Student: The target is the EKC/KEOPS complex subunit TPRKB-like protein from Schistocerca: MFREELDQDSGYSIVLFLVENVRNTPELRKLVISGGLECCIVKPSLIVNPFQVVVAGNKAVISMGRGKMSTRNIYTEILYNLSPTKQISQSLIKFGIDDKEDRILVCVLEKCGEKKAEEVLEKIQGDECPIDQLSKFTDVMLVKKTYKINDSECYSSNILDSVVSRISTKEIVV

The starting nanobody, numbered sequentially along its chain, is: QVQLVESGGGLVQAGGSLRLSCAASGSDLSDFVMGWYRQAPGKQRELVAAITGVGITDYADSVKGRFTLSRDNAKNTVYLQMNSLKPEDTAVYYCNVVLFRGYWGQGTQVTVSS

Tutor: Every structure and outcome here is a prediction, and none comes from measurement.

Student: What does D58E/L99Y/R101Q do?

Tutor: In CDR2, Asp58 hydrogen-bonds to the backbone of target Ile88 and Ser89. In CDR3, Leu99 contacts target Arg29, Leu79 and Leu92, while Arg101 lies near Arg29. Predicted affinity is much higher, so this becomes the parent sequence. Glu58 keeps the backbone bonds and adds one to Ser89, Tyr99 hydrogen-bonds to the target's Ile41 backbone, and Gln101 removes a like-charge pairing. Each could contribute.

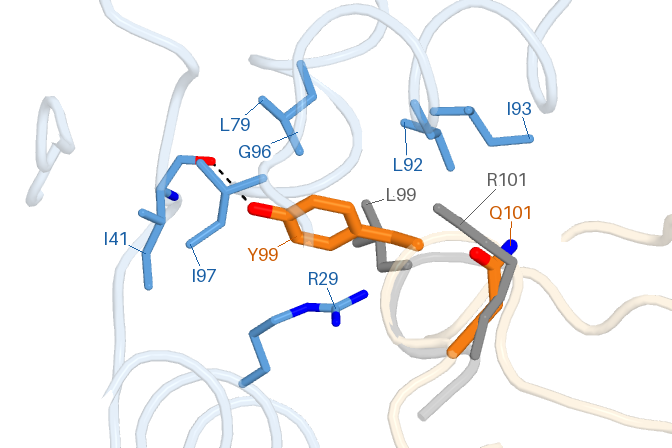
L99Y and R101Q near target Arg29, Ile41 and Leu79, with old side chains gray, new ones orange and target residues blue. In every panel, a dashed line is a polar contact in that particular model; the text counts only contacts that most of the models share.

Student: And F32L/Y99F/Y103H?

Tutor: Phe32, in CDR1, rests against target Val32 and Ile33, Tyr99 bonds to Ile41, and Tyr103 touches Lys30. The variant scores below the parent sequence. Leu32 keeps only Ile33, His103 has no stable partner, and Phe99 lacks the bonding hydroxyl. The losses probably add up.

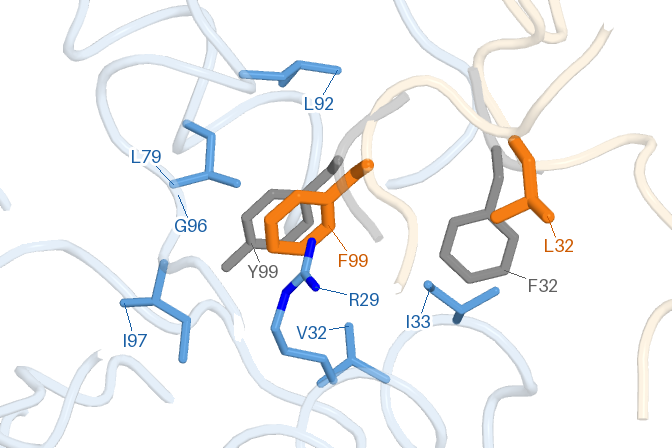
Y99F and F32L near target Val32, Ile33 and Leu79.

Student: What about L29F/I56A/F100K?

Tutor: Leu29 grazes target Ile33, Ile56 lies against Ser70, and Phe100 against Arg29, Val32 and Ile33. This ranks far lower, with no reliable binding mode. Lysine may fit poorly on a greasy patch beside an arginine, though the other mutations could matter too.

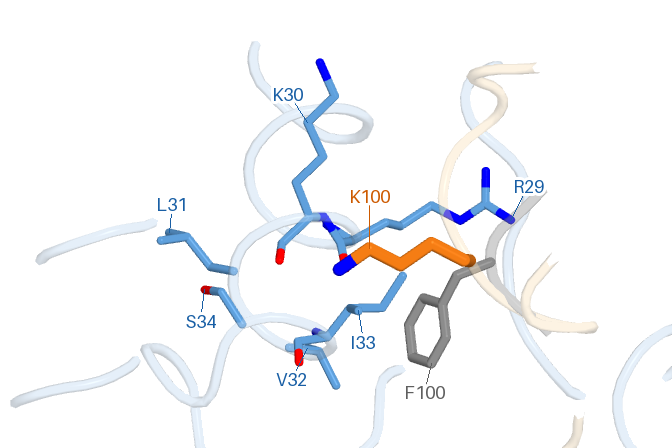
F100K, overlaid on the parent's pose, near target Arg29, Val32 and Ile33.

Student: How does L29R/V33Y/V97H fare?

Tutor: Leu29 brushes target Ile33, Val33 meets Leu92, and Val97 meets Ile33. It is expected to be a much weaker binder, and its placement is uncertain. Larger, more polar side chains may not fit these hydrophobic contacts.

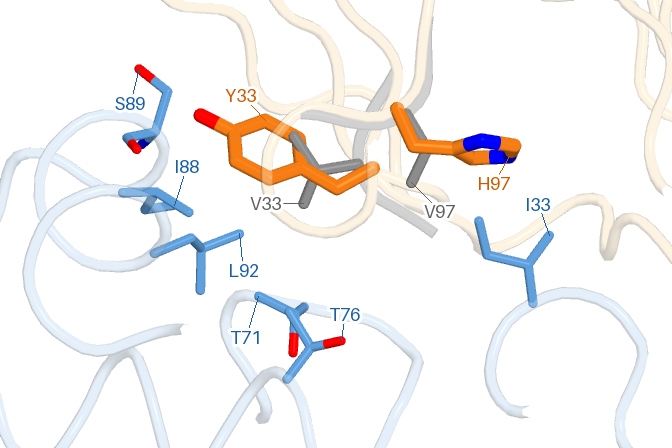
V33Y and V97H, overlaid on the parent's pose, near target Ile33 and Leu92.

Student: Suppose we take I56D/Y103P?

Tutor: Ile56 touches target Ser70, and Tyr103 touches Lys30. The pair is predicted to impair binding severely. Asp56 holds no lasting contact, Pro103 meets Arg29 instead, and binder Phe32 loses target Val32. Lost packing and proline's backbone constraint are both plausible causes.

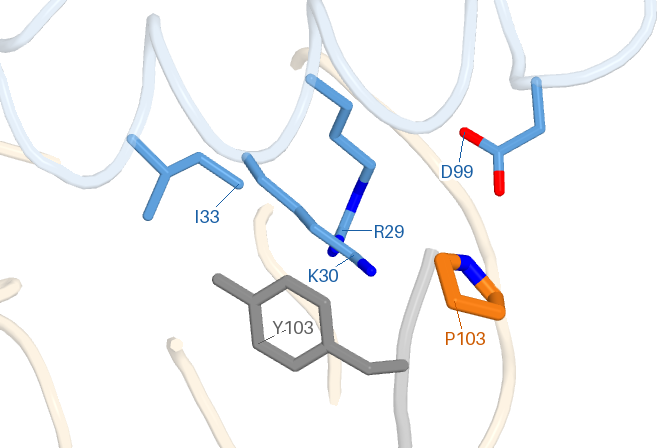
Y103P near target Arg29 and Lys30.

Student: What happens with S27Y/V33L?

Tutor: Ser27, in CDR1, hydrogen-bonds to the target's Ile33 backbone, and Val33 sits against Leu92. Predicted affinity is far lower, and no dependable pose emerges. Both side chains grow, so crowding is possible.

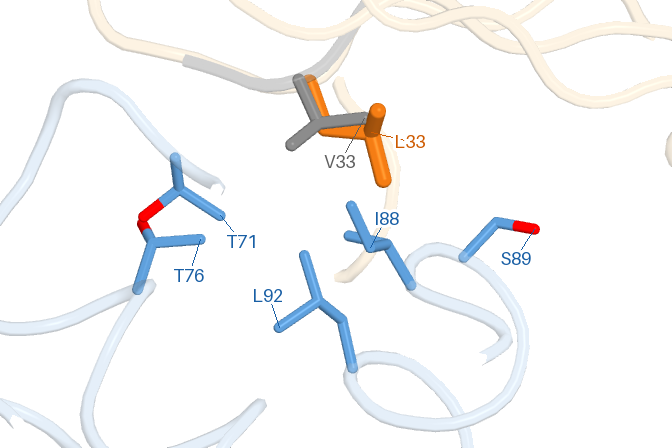
V33L near target Ile88 and Leu92.

Student: And S30L/D31N, also in CDR1?

Tutor: Ser30 skims target Arg72, while Asp31 packs against it and forms a salt bridge. This variant ranks higher and becomes the parent sequence. Leu30 now leans on Arg72, and Asn31 only grazes it. Binder Val2 gains contact with target Ser34, and Ser27 with Ile33. The added packing may outweigh the lost salt bridge.

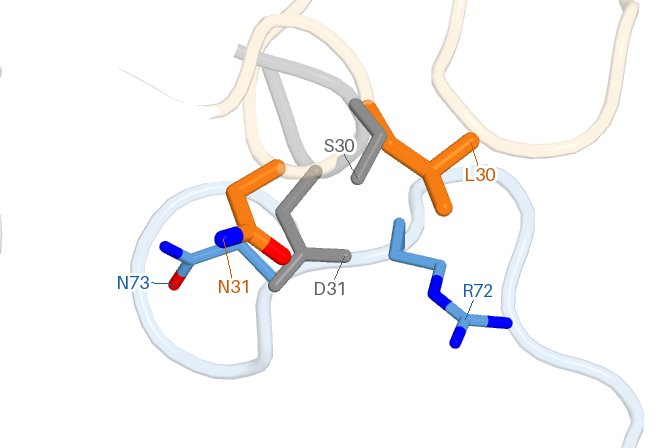
D31N and S30L near target Arg72 and Asn73.

Student: What does G26S/S27R/L30I do?

Tutor: Gly26 brushes target Ser34, Ser27 bonds to Ile33, and Leu30 covers Arg72. It scores below the parent sequence. None of the replacements keeps a stable contact, suggesting that this stretch of CDR1 no longer fits snugly.

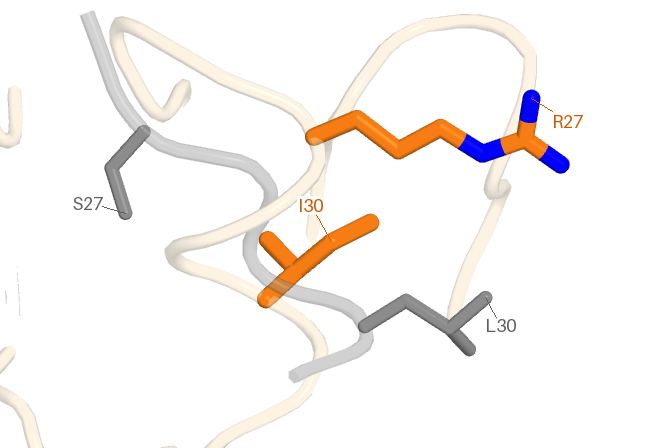
S27R and L30I, with the old binder overlaid on the new pose.

Student: How about S27R/N31M?

Tutor: Ser27 holds target Ile33, and Asn31 lightly touches Arg72, Asn73 and Thr76. The result ranks much lower. The nanobody docks differently, with Arg27 salt-bridging to target Asp161 and Met31 against Ser157, Asp161 and Ser162. These contacts apparently cannot replace the original interface.

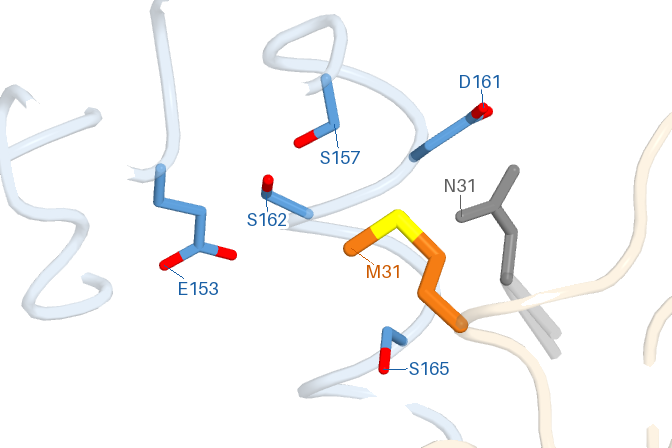
N31M near target Ser157, Asp161 and Ser162, with the old binder overlaid on the new pose.

Student: And G26L/S27T?

Tutor: Gly26 sits by target Ser34, and Ser27 bonds to Ile33. A weaker binder is expected. Neither replacement engages the target consistently, and binder Leu30 loses Arg72, although Asn31 and Gly53 pick it up. Even threonine, which keeps a hydroxyl, fails to retain the bond here, perhaps because the loop shifts.

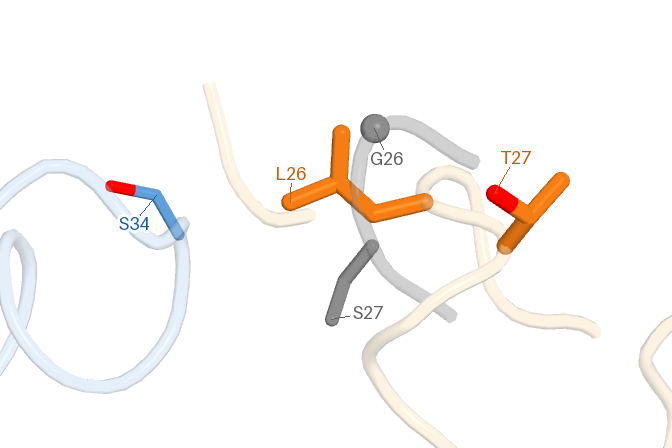
S27T and G26L near target Ser34, with the old binder overlaid on the new pose.

Student: What about V98Q/Y99G in CDR3?

Tutor: Val98 nestles against target Ser89, Leu92 and Ile93, while Tyr99 contacts Ile41, Leu79 and Gly96. The variant scores far below the parent sequence and has no convincing pose. Removing the ring and putting an amide among hydrophobic residues probably undermines this patch.

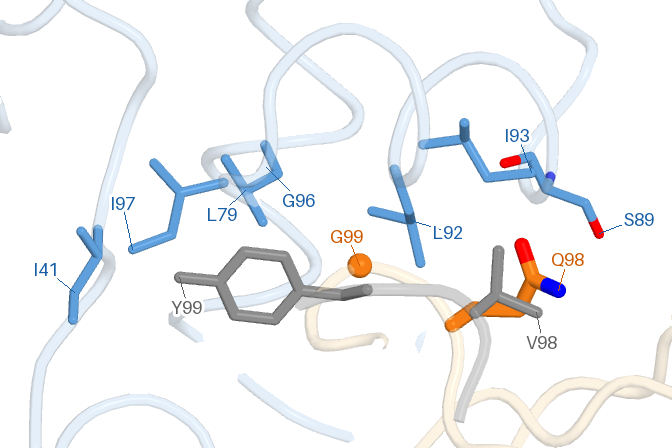
Y99G and V98Q near target Ile41, Leu79, Leu92 and Ile93.

Student: How does G53N/V97D compare?

Tutor: Gly53, in CDR2, just reaches target Arg72, and Val97 lies on Ile33. Predicted affinity is much lower, with the docking unresolved. A charge against isoleucine is likely costly, and position 53 may also need glycine's flexibility.

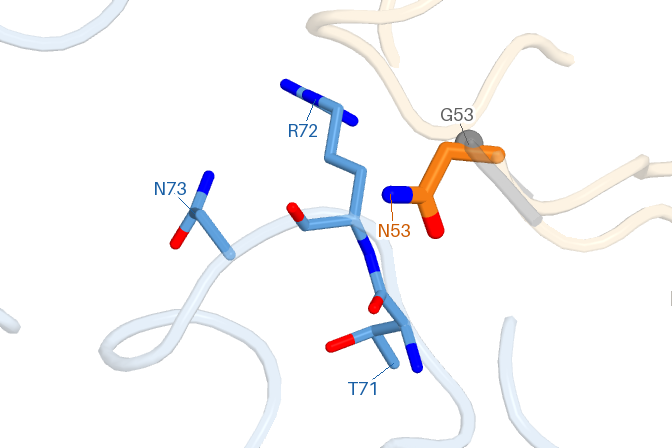
G53N near target Thr71, Arg72 and Asn73.

Student: What comes of S27N/E58Y/N96E?

Tutor: All three original residues hydrogen-bond to the target: Ser27 to Ile33, Glu58 to Ile88 and Ser89, and Asn96 to Arg29. The combination is predicted to impair binding greatly, leaving no trustworthy pose. Tyrosine probably cannot mimic a carboxylate accepting backbone bonds, but its share of the loss is unknown.

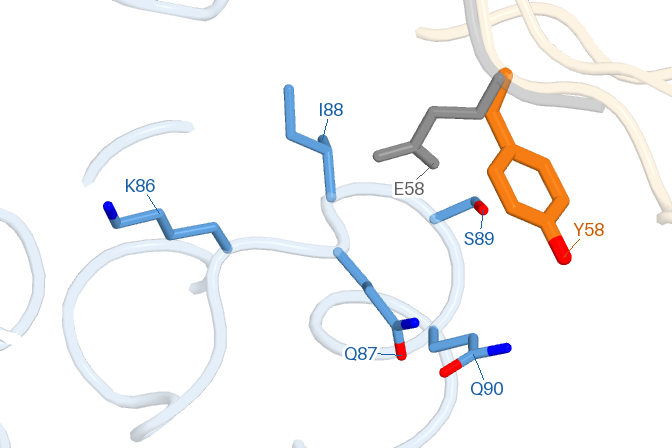
E58Y, overlaid on the parent's pose, near target Gln87, Ile88 and Ser89.

Student: And N31Y/Y99F/Q101E?

Tutor: Asn31 grazes target Arg72, Tyr99 bonds to Ile41, and Gln101 pairs its backbone with Ile97 and Asp99. This ranks far lower, and the complex is poorly defined. Phe99 again lacks the hydroxyl, and Glu101 might be repelled by target Asp98 and Asp99.

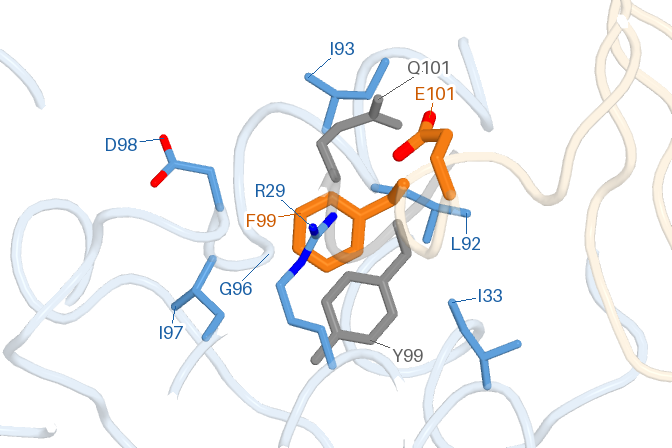
Y99F and Q101E near target Arg29, Ile97 and Asp98.

Student: What does I56T/F100Y do?

Tutor: Ile56 rests on target Ser70 and Ile88. Phe100 is now surrounded by target residues including Leu28, Arg29, Val32, Ile41 and Ile97. The variant is expected to be a far weaker binder. Thr56 has no lasting contact, and Tyr100 keeps only Arg29, Val32 and Ile97. The pocket may lack room for a hydroxyl, though lost packing at 56 could matter as much.

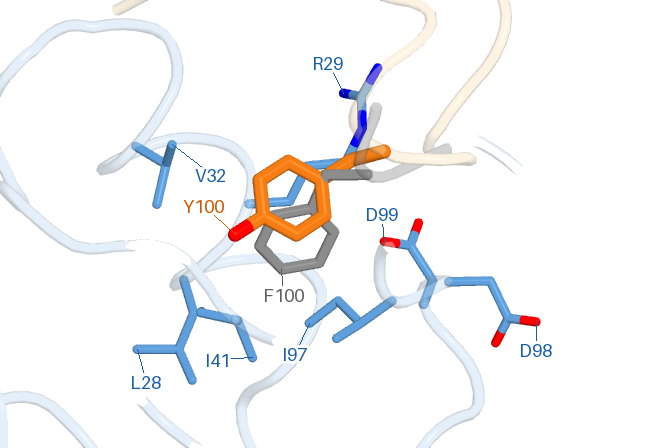
F100Y near target Leu28, Arg29, Val32 and Ile97.

Student: Which design is best overall, and what does this target want?

Tutor: S30L/D31N/D58E/L99Y/R101Q ranks highest, far above the start, with a confidently predicted interface: QVQLVESGGGLVQAGGSLRLSCAASGSDLLNFVMGWYRQAPGKQRELVAAITGVGITEYADSVKGRFTLSRDNAKNTVYLQMNSLKPEDTAVYYCNVVYFQGYWGQGTQVTVSS

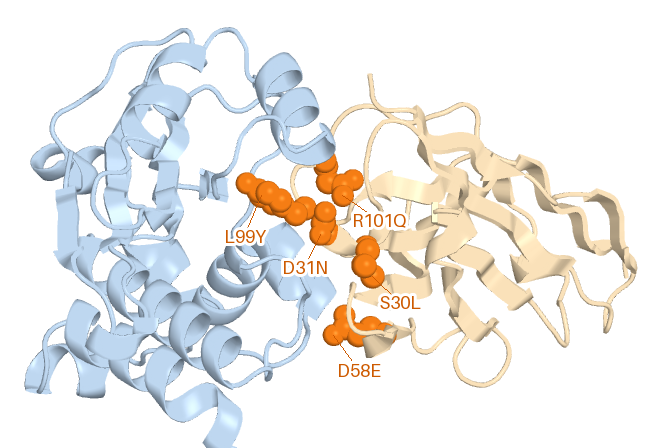
The final complex, with the target pale blue, the binder pale orange and mutated side chains as orange spheres.

Tutor: No mutation appears alone, so individual preferences are inferences. The predictions favor a hydrophobic CDR3: valines at 97 and 98 against target Ile33, Leu92 and Ile93, Tyr99 bonding to the Ile41 backbone, and Phe100 in the pocket by Val32 and Ile97. Neutral Gln101 suits its place near both Arg29 and acidic residues, and Asn96 supplies a bond to Arg29.

In CDR2, they favor hydrophobic Ile56 against target Ser70 and Ile88, and Glu58 bonding to Ile88 and Ser89. In CDR1, they favor small Gly26 and Ser27, Leu30 on target Arg72, Phe32 on Ile33, and compact Val33 on Leu92.

They disfavor added bulk at binder positions 26, 27 and 33, polar or charged replacements at 56, 97, 98 and 100, and loss of the Tyr99 hydroxyl.